# Changes to a minibinder against NADPH-dependent 7-cyano-7-deazaguanine reductase

The target is NADPH-dependent 7-cyano-7-deazaguanine reductase from unclassified Elusimicrobiota.

Target sequence: MTNDEKSKLSRKGLDVRLPEMDVFPNLFPGYRVTLSVPEYTSLCPKTGQPDFGTLTLAYVPGRWCVELKSFKLYIHAYRNVGISYENAVNRVLRDFVRACRPKWACLKGEFTPRGGIRSVVEAESGRRPKGFTRRSEVL

Starting binder sequence: GVDYRYMIELLLQGKPPKPRTLEEQGVAAEEVDAMYDAVLALQAQGMSPEEIIAELLRRFARQ

Predicted structure:
Amino acid sequence: MTNDEKSKLSRKGLDVRLPEMDVFPNLFPGYRVTLSVPEYTSLCPKTGQPDFGTLTLAYVPGRWCVELKSFKLYIHAYRNVGISYENAVNRVLRDFVRACRPKWACLKGEFTPRGGIRSVVEAESGRRPKGFTRRSEVL
Amino acid sequence: GVDYRYMIELLLQGKPPKPRTLEEQGVAAEEVDAMYDAVLALQAQGMSPEEIIAELLRRFARQ
Repeated sequence: MTNDEKSKLSRKGLDVRLPEMDVFPNLFPGYRVTLSVPEYTSLCPKTGQPDFGTLTLAYVPGRWCVELKSFKLYIHAYRNVGISYENAVNRVLRDFVRACRPKWACLKGEFTPRGGIRSVVEAESGRRPKGFTRRSEVL
Repeated sequence: GVDYRYMIELLLQGKPPKPRTLEEQGVAAEEVDAMYDAVLALQAQGMSPEEIIAELLRRFARQ
């Protein structure tokens, strides 16, 4: 594989046009929303075969909350996108932050094993809010 | 140019312009946030929608 082919493969899926998420006004401070997507699927960028996983998005709203039907449609669109696990988690978080502008957000992707290896990818945006106890800190 | 009236009208309805629209018009998301904060503040003062539109066009529309 040439350097040019590796570069194109490494960026695959980052700029494909996808549905935009809708938002609605947040009326309250001081809370966190967690969204679980247990049936995430996208396509392996090399082979085109389906990849499967669970996405968990946590965020502290700023001015806006994400509208769930639009979030579902946005996530569903990945079924036709060739994209690596790393790019998918980072793109979903990037697009979410652009649409919603949360005070903080974290996205974790837990993918089914390939070749005996399970991948977990985590990405985070913003400052982790004070006054919340993370479950991972307790566990 | 930037269609500030359209954006202010959306914000009065609690609906920010989509990120794609902001990119196409060259408007920073931070500017939209500032406009929304101003909408909320002026509504709290009891200003009518038309008065809010006029005031925010004066503050944010570029020449």

All structures and binding outcomes here are computed rather than measured.

## L11→F + D37→E

In the starting binder, the first template, L11 rests against target W64 and D37 forms a salt bridge with target R63. The predicted verdict on L11→F + D37→E is much worse binding. No reliable placement emerges, perhaps because one or both larger side chains fit poorly.

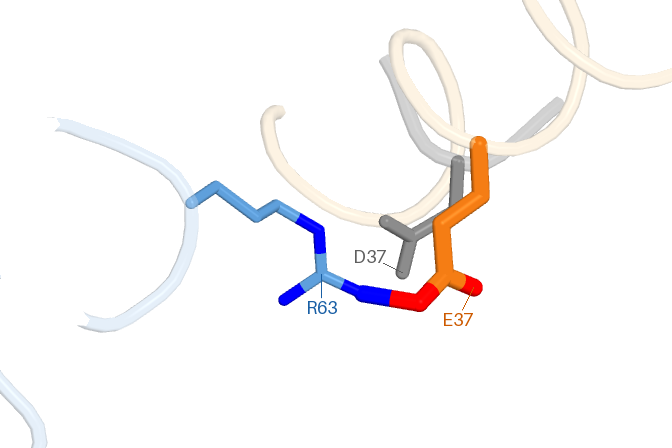
D37→E beside target R63, with the old side chain gray, the new one orange and the target blue. The close-ups each come from a single predicted structure, whose polar contacts are dashed; the text goes by what most predictions agree on, which may be fewer bonds.

## G14→I + A29→P + Y36→H

Binder G14 grazes target P25 and W64, while A29 and Y36 meet target R101 and W64, respectively. This variant should bind far less tightly than the template. Its contacts are uncertain, though proline could disturb the third helix and isoleucine could crowd the loop.

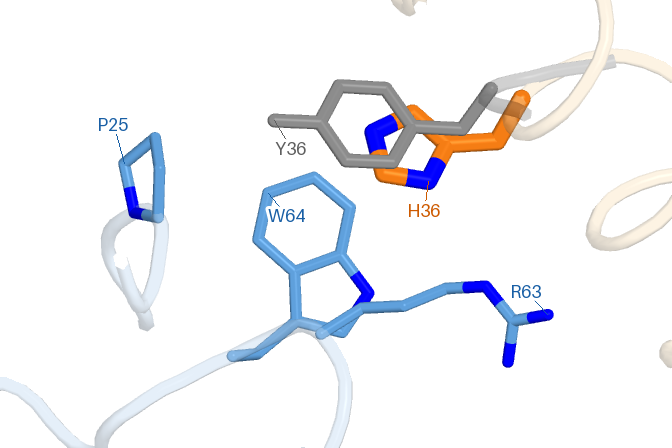
Y36→H overlaid on the template's pose, with target P25, R63 and W64.

## P16→Y + K18→N + R20→Q

Binder P16 lies against target V23 and W64, while K18 and R20 pair with target D22 and E20. Per the model, these changes probably lower affinity sharply. The binder finds no convincing position, plausibly because two charges facing an acidic loop are gone.

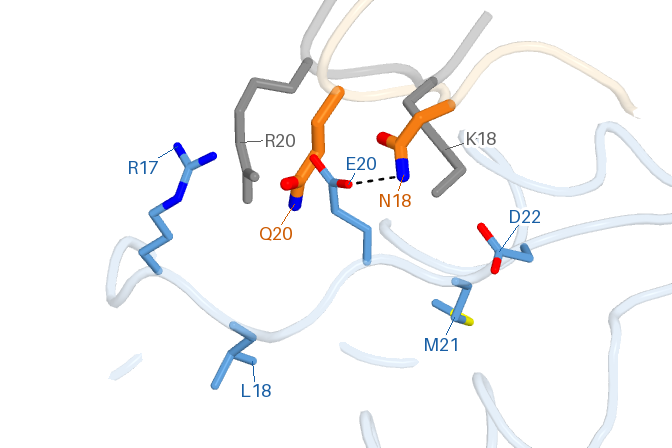
R20→Q + K18→N with target R17, L18, E20, M21 and D22.

## R20→Y + D37→E

Binder R20 bridges to target E20 and hydrogen-bonds to the backbone of target L18; D37 pairs with target R63. Introducing R20→Y + D37→E is expected to reduce binding greatly. The complex is poorly defined, and tyrosine's inability to replace the salt bridge may contribute.

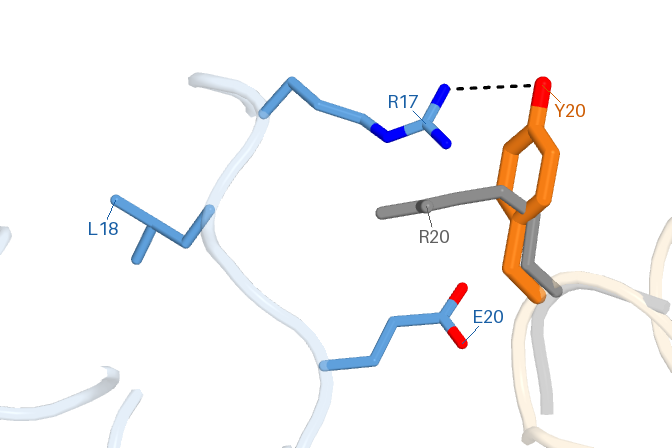
R20→Y with target R17, L18 and E20.

## K18→R + D37→E

Binder K18 and D37 form salt bridges with target D22 and R63, and both changes preserve charge. As modelled, they render the binder far less sticky. No dependable pose remains, suggesting that side-chain length or shape matters at one or both sites.

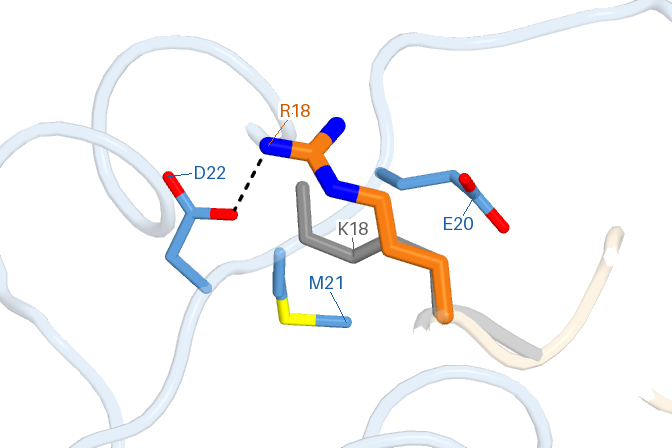
K18→R with target E20, M21 and D22.

## L11→I + R20→Y + D37→F

Binder L11, R20 and D37 engage target W64, E20 and R63, respectively. The sequence containing these changes is predicted to bind much more loosely. Its placement is unresolved, possibly because aromatic rings replace two charged partners.

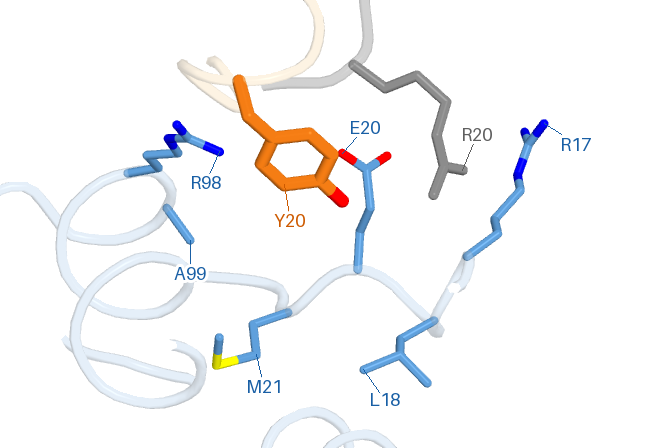
R20→Y overlaid on the template's pose, with target R17, L18, E20, M21, R98 and A99.

## R20→A + D33→E

Binder R20 contacts target R17, L18 and E20, while D33 bridges target R63 and R101. The computed verdict on R20→A + D33→E is worse binding. Binder E33 keeps both salt bridges, but A20 only brushes target E20, and K18 stops packing against target D22. The missing arginine is the likelier cause, although it is not tested alone.

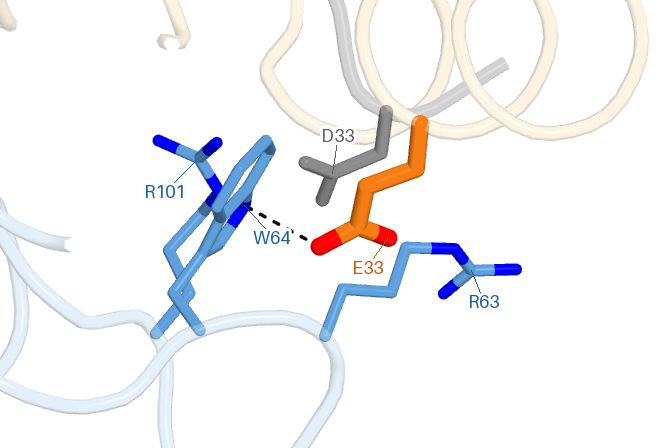
D33→E with target R63, W64 and R101.

## E24→R + Y36→W

Binder E24, in the second helix, has no lasting target contact; Y36, in the third, leans on target W64. This variant should bind more tightly, and it becomes the template. Binder W36 spreads across target P25, R63 and W64, whereas R24 remains unengaged and K18 loses its packing against target D22. The broader indole ring plausibly explains the gain, though the charge reversal may contribute.

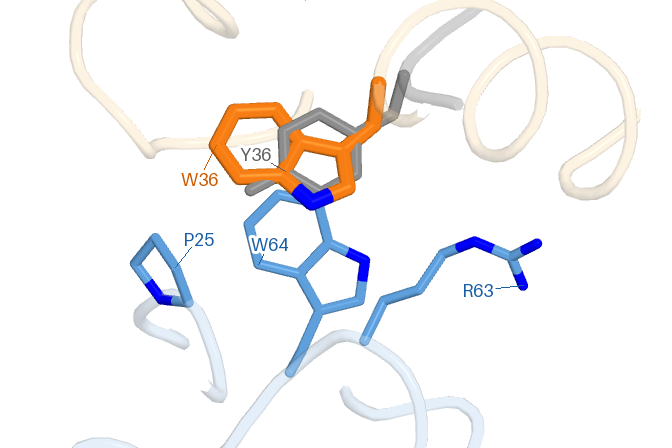
Y36→W with target P25, R63 and W64.

## G14→V + W36→Y

Binder G14 skims target V23, F24, P25 and W64, and W36 covers target P25, R63 and W64. According to the model, G14→V + W36→Y probably cuts affinity severely. Valine meets target P25, but tyrosine reaches only target W64. Binder L11 also loses target W64, and binder E23 its salt bridge to target R98. Both a smaller ring and a crowded loop could be responsible.

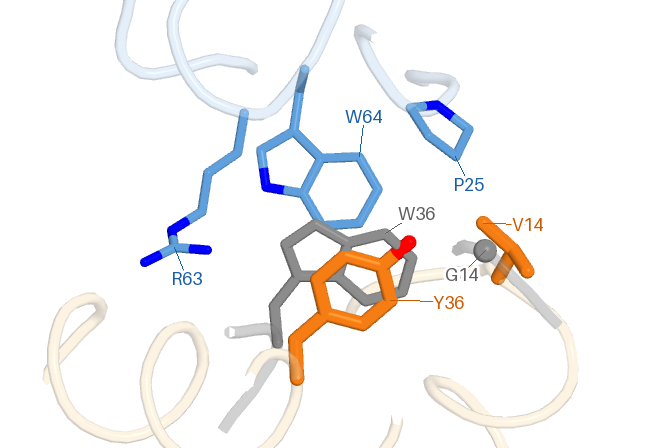
W36→Y + G14→V with target P25, R63 and W64.

## L11→G + P16→L + D37→N

Binder L11 and P16 both touch target W64, and D37 pairs with target R63. Introducing these changes is predicted to weaken binding greatly. No trustworthy pose results; lost hydrophobic surface, a looser loop and a missing charge are all possible causes.

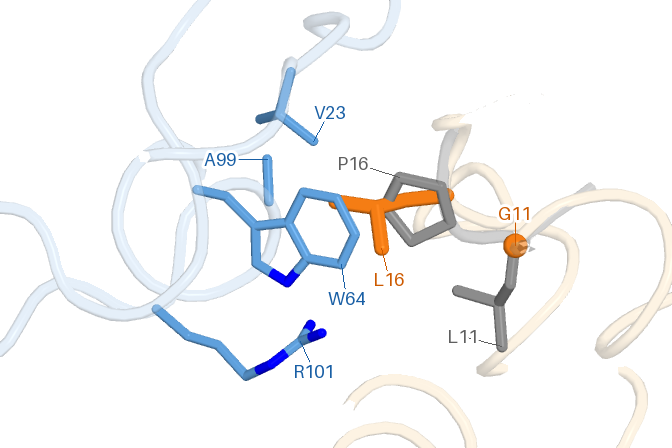
P16→L + L11→G overlaid on the template's pose, with target V23, W64, A99 and R101.

## P19→W + R20→F

Binder P19 sits against target R98 and A99, next to R20 and its bonds to target L18 and E20. In the prediction, two aromatics here leave the binder much less sticky. Tryptophan retains only target R98, and phenylalanine scarcely reaches target R17 and E20. Binder D33 gains a hydrogen bond to target W64, but E23 loses target R98. Bulk appears a poor substitute for the original contacts.

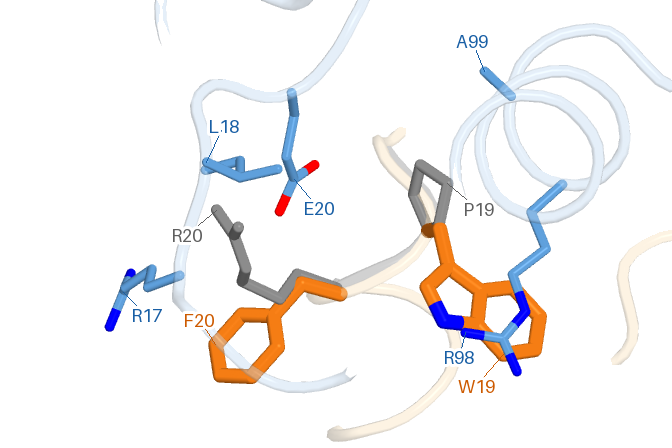
R20→F + P19→W with target R17, L18, E20, R98 and A99.

## A29→G + V32→I

In the binder's third helix, A29 presses against target R101, which V32 only grazes. The sequence containing A29→G + V32→I is computed to bind more tightly and becomes the template. The G29 backbone hydrogen-bonds to target R101, while I32 stays marginal. Binder D33 gains a hydrogen bond to target W64, and E23 loses its bridge to target R98. Removing a methyl group may let the helix settle closer, though neither change is isolated.

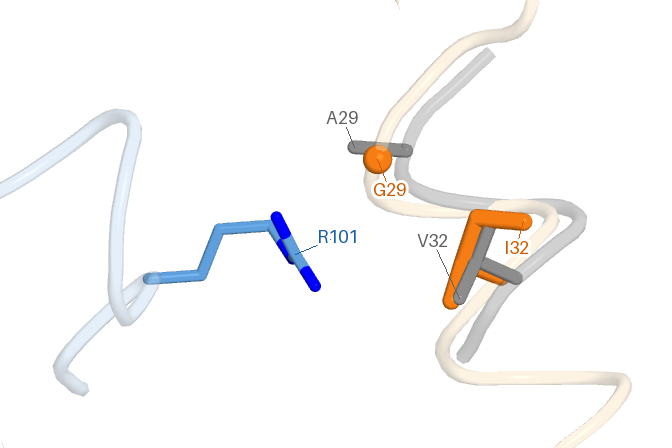
A29→G + V32→I with target R101.

## P16→I + R20→Q

Binder P16 contacts target V23 and W64, and R20 holds target R17, L18 and E20. The predicted verdict on this pair is far weaker binding. Isoleucine preserves proline's contacts, but glutamine keeps only its backbone hydrogen bond to target E20, and binder P19 leaves target R98. The loss of arginine again seems the more probable cause.

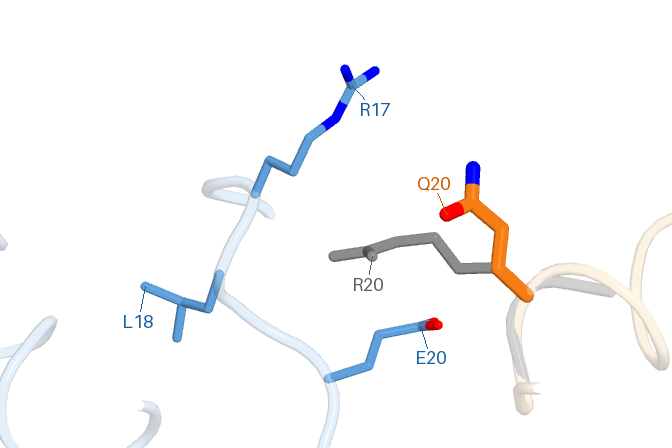
R20→Q with target R17, L18 and E20.

## V2→P + T21→E + A41→E

Binder V2 lies in the opening loop, T21 in the second helix and A41 in the third, none in steady contact with the target. This variant should bind more tightly than the template, which it replaces. The new residues make no steady contacts either, so the interface does not explain the gain.

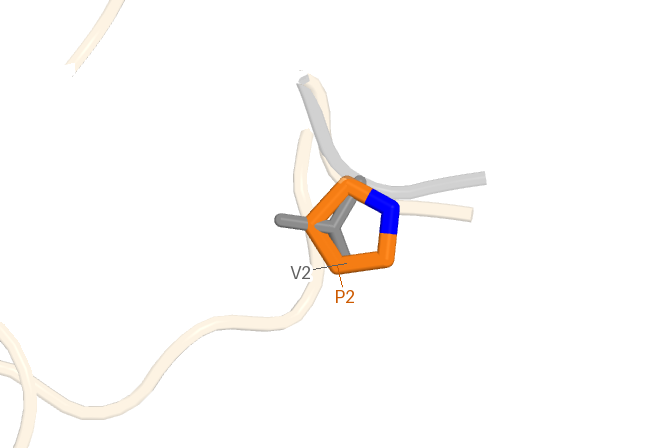
V2→P, with no target residue near enough to draw.

## P19→L + L22→K + E30→D

Binder P19 rests on target R98 and A99, while L22 and E30 lightly touch target R101. Per the model, these changes probably lower affinity substantially. Leucine keeps target R98 and adds a backbone hydrogen bond to target E20, but loses target A99. Binder K22 grazes target R98, and D30 has no stable partner. Binder G29 loses its bond to target R101 and D37 its packing on target R63, suggesting that the third helix shifts.

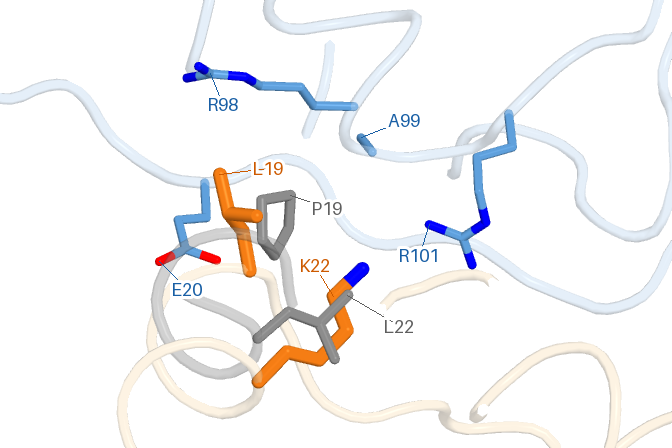
P19→L + L22→K with target E20, R98, A99 and R101.

## R20→D + D33→Q

Binder R20 pairs with target E20, and D33 engages target R63, W64 and R101. Introducing R20→D + D33→Q is expected to reduce binding drastically. The binder cannot be placed reliably, perhaps because aspartate repels target E20 and glutamine cannot form a salt bridge with target R101.

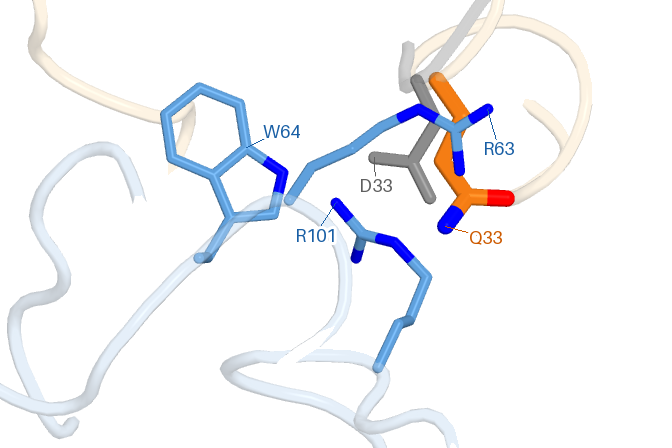
D33→Q overlaid on the template's pose, with target R63, W64 and R101.

## What the target wants from a binder

The best design carries V2→P + T21→E + E24→R + A29→G + V32→I + Y36→W + A41→E. It is predicted to bind far better than the start, through a confidently modelled interface.

Final sequence: GPDYRYMIELLLQGKPPKPRELERQGVAGEEIDAMWDAVLELQAQGMSPEEIIAELLRRFARQ

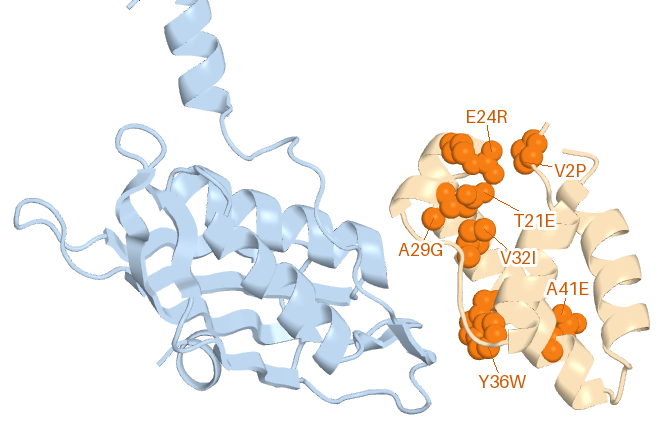
The final complex, with the target pale blue, the binder pale orange and side chains that differ from the start as orange spheres.

The predictions favor nonpolar cover for target W64 from binder L11, P16 and a broad ring at position 36, with P19 against target R98 and A99. Complementary charges complete the interface: binder K18 and R20 face target D22 and E20, while binder D33 and D37 face target R101 and R63. Glycine at binder position 29 appears to suit a backbone bond to target R101.

The predictions disfavor every variant that replaces binder L11, G14, P16, K18, P19, R20, D33 or D37, even where charge is preserved. Because those changes always come in combination, their individual costs remain uncertain. The favored course is to keep these residues, particularly the arginine at position 20, and to avoid extra bulk at positions 14 and 19.